A nanobody against the alpha-D-phosphohexomutase C-terminal domain

An arginine projecting from a strand of the target marked this site, offering both a positive charge and a long side chain for aromatic rings to lie against. The site also took in a helix and the C-terminal loop. The target was an alpha-D-phosphohexomutase C-terminal domain-containing protein from Eubacteriales.

Target sequence: MTEVILEKKQPLSKLAEPVHIYPQVLENIRVKDKRAAREDADAQNAICQVEQKLGKEGRILVRESGTEPVMRVMVETVDPAICREYVDQVISIIIAKGHPEVL

Starting nanobody: QVQLQESGGGLVAAGGSLRLSCAASGNISSIFLMGWYRQAPGKERELVASIFFNGFTHYADSVKGRFTISRDNAKNTVYLAMASLKPEDTAVYYCAAVMLERDYDHPGYYYYYAYWGQGTQVTVSS

Structure prediction before any mutation:
Amino acid sequence: MTEVILEKKQPLSKLAEPVHIYPQVLENIRVKDKRAAREDADAQNAICQVEQKLGKEGRILVRESGTEPVMRVMVETVDPAICREYVDQVISIIIAKGHPEVL
Amino acid sequence: QVQLQESGGGLVAAGGSLRLSCAASGNISSIFLMGWYRQAPGKERELVASIFFNGFTHYADSVKGRFTISRDNAKNTVYLAMASLKPEDTAVYYCAAVMLERDYDHPGYYYYYAYWGQGTQVTVSS
């Protein structure tokens, strides 16, 4: 394995890159129609803005559950307060657009 | 229950201004988001502007730079200042308040309630 890695111009140190452990915040939102929520242009724009603000220092994952009518919003970055702020920014748009399931 | 009382609609010439108000009363301690929506004849209701409990605002692209949403927490009232009005802004404007309830059986999950005002007509003449 090591010899094959060296021949591919990938040193062993690069393949064992450091694992960054950042705080994260995850929220689950019950929605009426998870495809409509995922495809909402305003929600997509909000996610894109958060990605741009995070840059290389974090990530955002927004995905629908495969089995439940749920959208999951997760932000991971260096500061848990920033995680909460950005998650709230995205979910506020999803809520405002009327996607949440009404009881 | 939450009651929403809208005011400030009316007839205005193109280029004019209006300020809509939405006063919330009742069990208002859990209002998570308030927003303004509009419905023109033959069209679906669309989001105009919203304000989240922590102050985040969002605007539809069609109103950015012309409309401003704001909140007076002491009066539990949300405002929509509308400037540079166009005939295309003609619609019934609705206030909505979105409440949040945690799902007791599934920590980290939420149910949402929406309460709507009666609507106020805004008509922009050319």

All structures and changes in binding were computed, and none was measured. Residues were numbered sequentially along each chain, not by an antibody scheme. Initially, the binder's CDR3 loop lay across target Glu27, Asn28 and Arg30, while CDR1, CDR2 and the framework met the helix from Asp88 to Lys97. Each step mutated the best design so far, called the current lead.

Step 1, L33M in CDR1, ranked worse than the starting design. Binder Leu33 had rested against Ser92, Ile95 and Ala96 of the target helix. The variant could not be placed reliably, so a preference for branched leucine over more flexible methionine remained an inference.

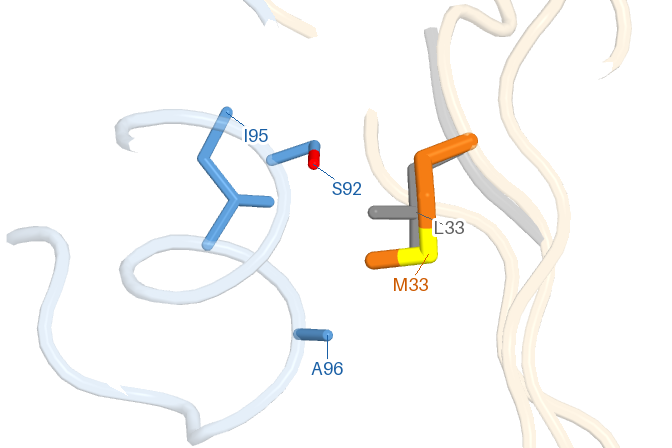
L33M overlaid on the earlier pose, with the old side chain gray, the new one orange, and target Ser92, Ile95 and Ala96 blue. Only one of the repeated predictions is pictured each time, with dashes for its possible hydrogen bonds; the text follows the consensus of the predictions, so the two can differ.

Step 2 paired F32W in CDR1 with Y109W in CDR3 and was inferior by the score. Binder Phe32 had contacted target Ile95, and Tyr109 had covered target Asn28, Arg30 and Val70. No dependable model emerged to show whether either larger ring fitted.

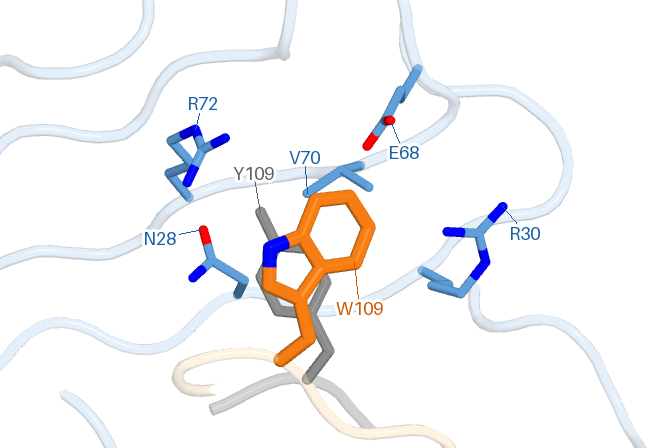
Y109W beside target Asn28, Arg30 and Val70.

Step 3 combined F53Y in CDR2 with Y109I and ranked better, becoming the current lead. Binder Phe53 had only grazed target Asp88, whereas tyrosine lay against it and formed a hydrogen bond. Binder Ile109 kept only target Arg30 among the former ring's partners. Pairing a hydroxyl with a carboxylate plausibly supplied the gain, although neither mutation was tested alone.

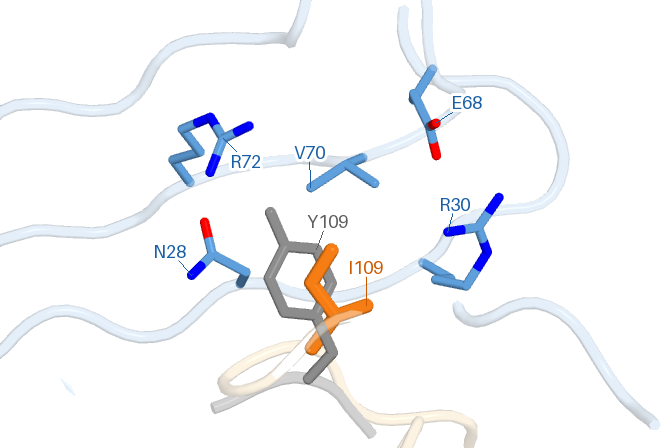
Y109I beside target Asn28, Arg30 and Val70.

Step 4, S50Y in CDR2 with Y110W in CDR3, was predicted to be severely damaging. Binder Ser50 had been just within reach of target Ala96, while Tyr110 had leaned on target Glu27 and shared a backbone hydrogen bond with Asn28. Added bulk may have crowded either site, but the variant's placement was too uncertain to tell.

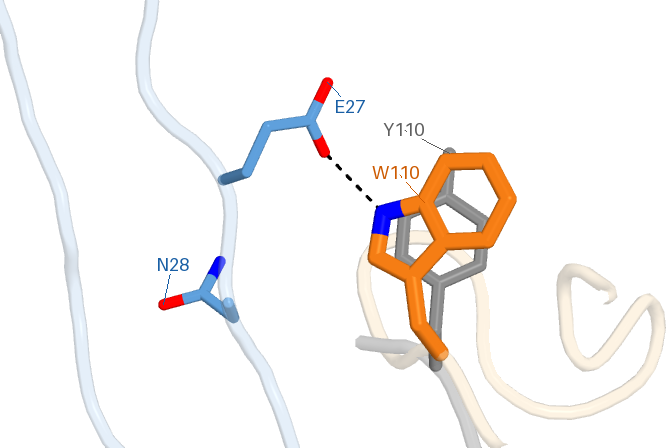
Y110W near target Glu27 and Asn28.

Step 5 brought F52N and N54R in CDR2 together with I109S, and was far superior by the score. Binder Phe52 had lain against target Asp88 and Ser92; asparagine instead hydrogen-bonded to Ser92, suggesting that an amide suited this polar spot. Binder Arg54 skimmed target Arg84, Glu85 and Asp88, where Asn54 had skimmed only Asp88. Binder Ser109 gave up packing against target Arg30, and Leu33 traded target Ile95 for Ser92. The contributions could not be separated, and all three mutations were carried forward.

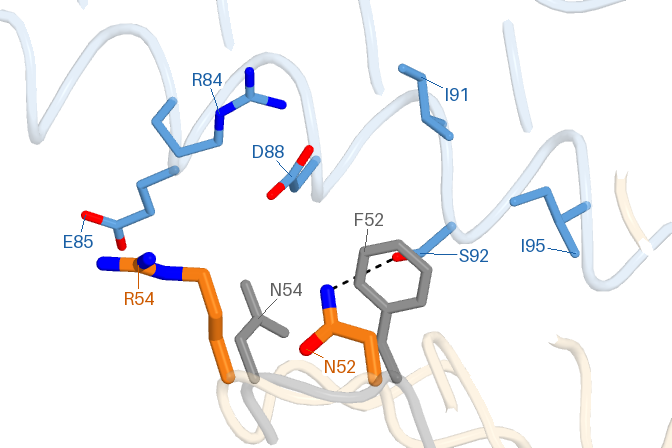
F52N and N54R facing target Arg84, Glu85, Asp88 and Ser92.

In step 6, the CDR3 mutations S109T and Y113D were predicted to be tolerated, leaving the current lead unchanged. Threonine settled against target Asn28 and Arg30, where serine had merely brushed Asn28. Binder position 113 exchanged a faint contact with target Leu103 for one with Val102.

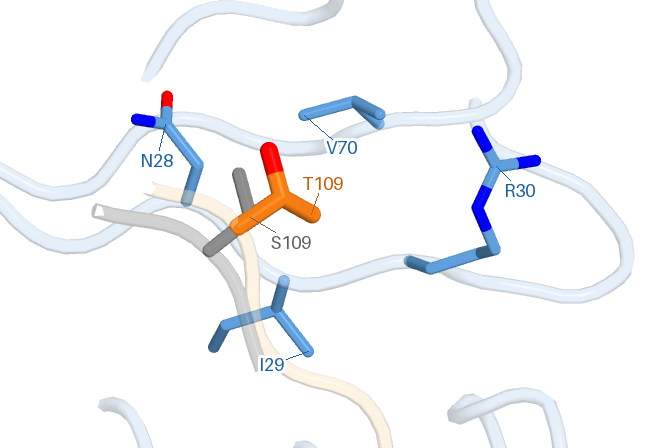
S109T beside target Asn28 and Arg30.

Step 7, F56T in CDR2, ranked worse. The binder's ring had spanned Gln89, Ser92 and Ile93 of the target helix, while threonine scarcely reached Gln89. The lost coverage apparently outweighed new packing between binder Arg54 and target Asp88.

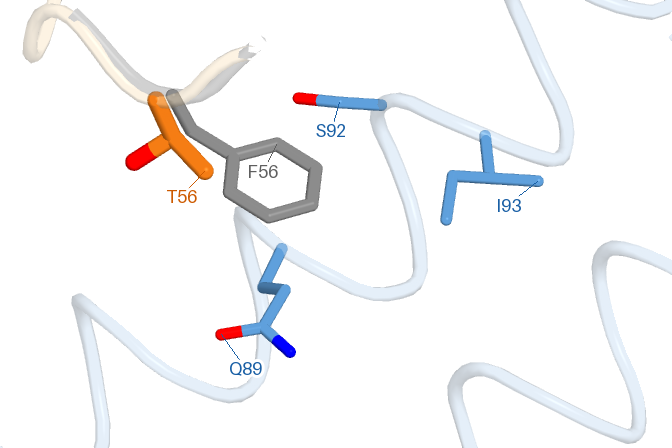
F56T facing target Gln89, Ser92 and Ile93.

Step 8 introduced L33G, Y112N and Y113T and was far inferior by the score. Glycine lost the leucine's contacts with target Ser92 and Ala96. In CDR3, Asn112 kept target Pro100 and added a backbone hydrogen bond to Glu101, but no longer covered Ile29 and Ile95; binder Thr113 had no lasting partner. Stripping hydrophobic surface probably cost more than was recovered, even with a new backbone bond between binder Tyr110 and target Arg30.

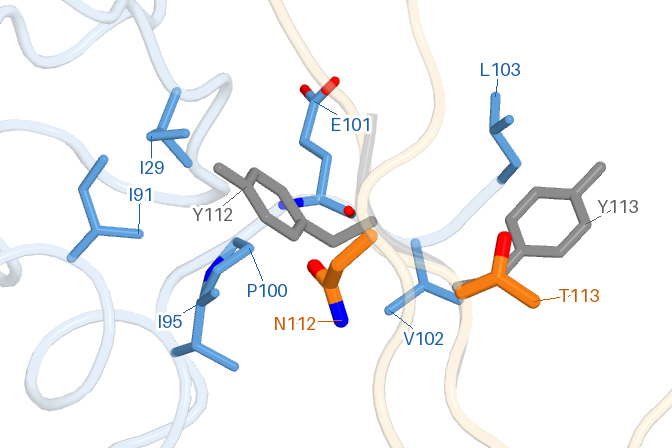
Y112N and Y113T near target Ile29, Ile95, Pro100 and Leu103.

L33R and the CDR3 mutation G108L, in step 9, ranked far worse. Binder Leu33 had sat against target Ser92 and Ala96, and the Gly108 backbone had bonded to target Asn28. Burying a charge or restricting a flexible backbone could each have hurt, but no reliable complex was available to distinguish them.

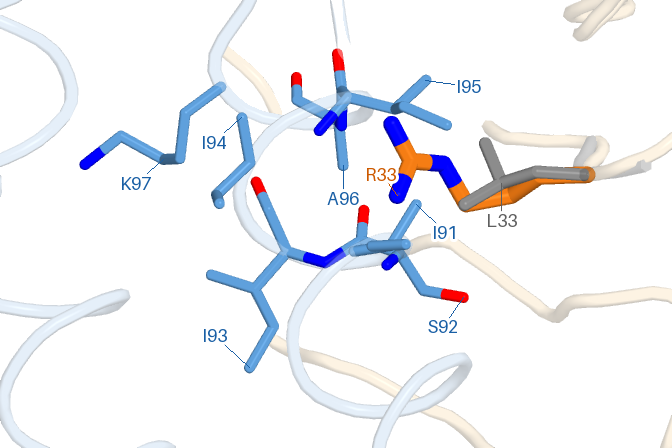
L33R overlaid on the earlier pose, beside target Ser92, Ile95 and Ala96.

Step 10, S109G, ranked level with the current lead and was not kept. A glancing contact with target Asn28 gave way to one with Arg30, suggesting that the serine side chain had contributed little.

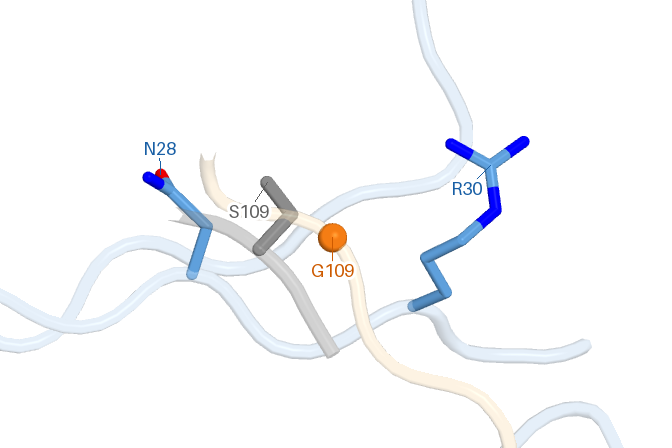
S109G near target Asn28 and Arg30.

Y112F, in step 11, was predicted to be tolerated, and the current lead stood. Phenylalanine covered target Ile29, Ile95 and Pro100 just as tyrosine had, so this nonpolar patch appeared to have no need of the hydroxyl.

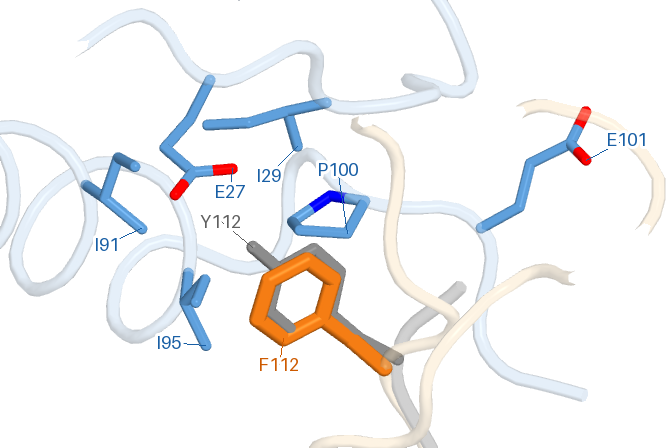
Y112F among target Ile29, Ile95 and Pro100.

Step 12, comprising F32I, F56W and Y110H, was predicted to be damaging. Binder Phe32 had covered target Asp88, Ile91, Ser92 and Ile95, but isoleucine only grazed Ile95. Binder Trp56 kept target Gln89 while losing Ser92 and Ile93, His110 let go of target Glu27, and Leu33 shifted from target Ser92 to Ile95. Packing thinned in every CDR, so no single mutation could be blamed.

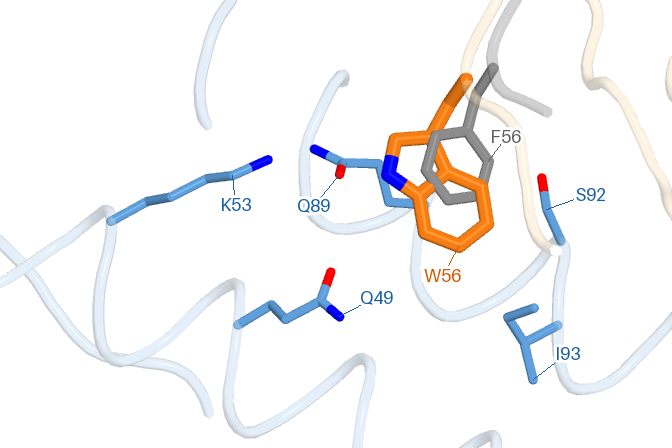
F56W facing target Gln89, Ser92 and Ile93.

Step 13, A114F in CDR3, ranked about the same and was not adopted. The ring reached target Ile95 where alanine had made no stable contact, while binder Leu33 again moved from target Ser92 to Ile95. The added contact may have been offset by that rearrangement.

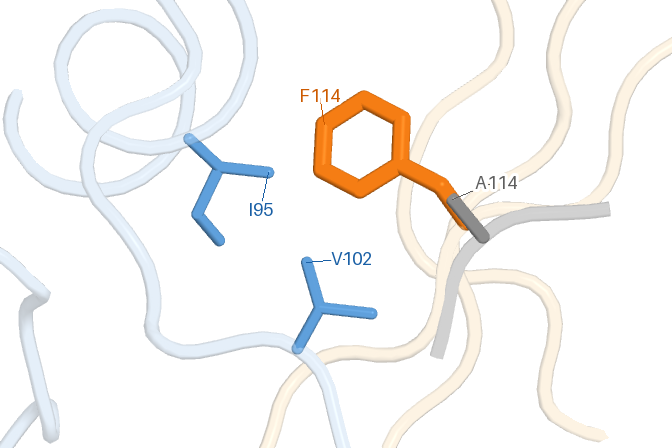
A114F near target Ile95 and Val102.

Step 14, S109Y, was predicted to be advantageous and became the current lead. Where serine had hardly met target Asn28, the restored tyrosine lay across Asn28, Arg30 and Val70 and hydrogen-bonded to Glu68 and Arg72. Binder Tyr110 also gained a backbone hydrogen bond to target Arg30. A broad ring with a polar tip seemed to suit this strand surface edged with charges, which suggested that steps 3 and 5 had advanced despite their mutations at position 109.

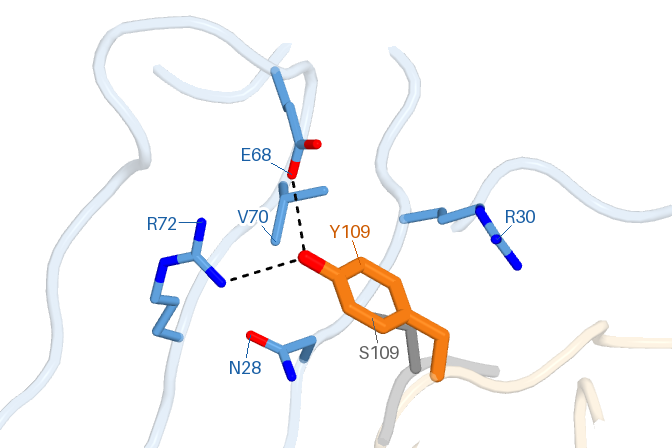
S109Y among target Asn28, Arg30, Glu68, Val70 and Arg72.

With F32G, D103Y and Y109N, step 15 ranked far worse. Glycine abandoned the target helix, and Tyr103 in CDR3 replaced the salt bridge to target Arg30 with no persistent contact. Binder Asn109 formed backbone hydrogen bonds with target Glu27 and Asn28 in place of the tyrosine's network. The nanobody shifted: its Leu33 and Tyr37 lost target Ala96, its Asn52 switched from target Ser92 to Asp88, and its Arg54 approached the like-charged target Arg84. Removing several anchors together was the likely cause.

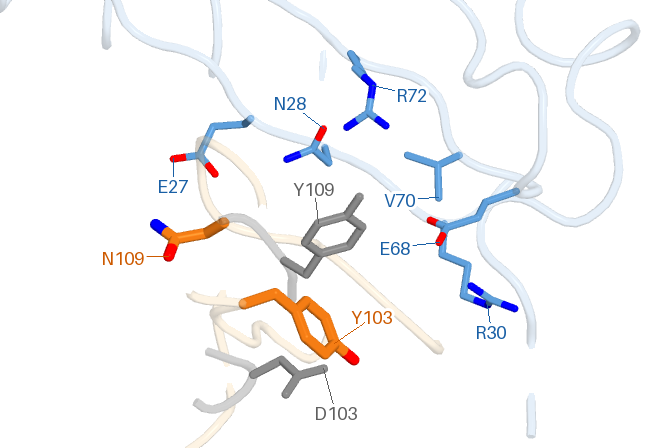
Y109N and D103Y near target Glu27, Asn28 and Arg30.

Step 16, Y53W, was inferior by the score. Tryptophan still hydrogen-bonded to target Asp88 but no longer rested against it, and binder Tyr112 lost contact with target Val102. The fit of the ring therefore seemed to matter alongside the hydrogen bond.

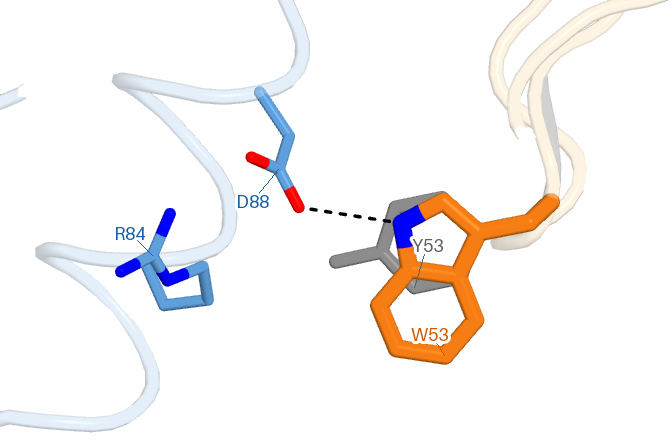
Y53W beside target Arg84 and Asp88.

Step 17, N52V, ranked worse. Valine, whose side chain cannot hydrogen-bond, kept only a slight contact with target Ser92, and binder Tyr53 lost its packing against target Asp88. Together with the earlier replacement of phenylalanine, this suggested that position 52 favored a small polar side chain.

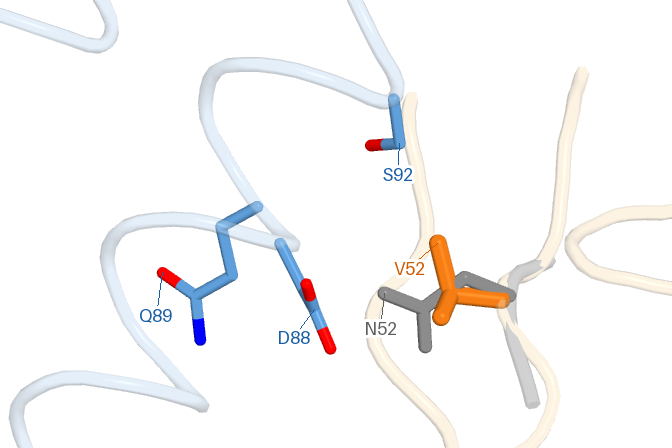
N52V facing target Asp88, Gln89 and Ser92.

The best design was that of step 14, which ranked far better than the start and had a confidently predicted interface. It carried F52N, F53Y and N54R, with position 109 returned to tyrosine.

Final nanobody: QVQLQESGGGLVAAGGSLRLSCAASGNISSIFLMGWYRQAPGKERELVASINYRGFTHYADSVKGRFTISRDNAKNTVYLAMASLKPEDTAVYYCAAVMLERDYDHPGYYYYYAYWGQGTQVTVSS

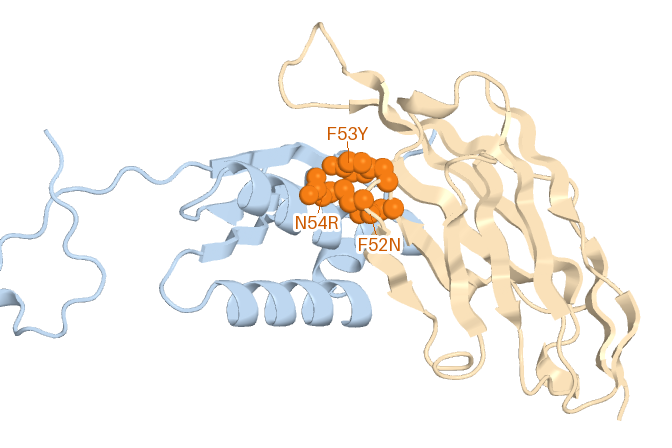
The final complex, with the target pale blue, the binder pale orange and side chains differing from the start as orange spheres.

Along the target helix, the predictions favored hydrophobic coverage beside well-placed polar groups. Binder Phe32, Leu33 and Phe56 covered the surface around target Ser92, Ile93, Ile95 and Ala96, while Asn52 and Tyr53 hydrogen-bonded to target Ser92 and Asp88, respectively. Framework Tyr37, Leu47 and His58 added contacts but were never varied. On the strands, the predictions favored tyrosine at binder position 109, supported by an acidic Asp103 opposite target Arg30 and by Gly108 and Tyr110 alongside target Asn28 and Glu27. At binder position 112, either tyrosine or phenylalanine served the nonpolar patch. The evidence for binder positions 32, 54, 103, 108 and 110 was less direct, as they changed only in combinations.

The predictions disfavored shrinking the binder's hydrophobic anchors, replacing Leu33 or making position 52 nonpolar. Extra bulk was no general remedy: phenylalanine at position 114 brought no gain, and every variant that introduced tryptophan ranked worse, although only Y53W tested it alone.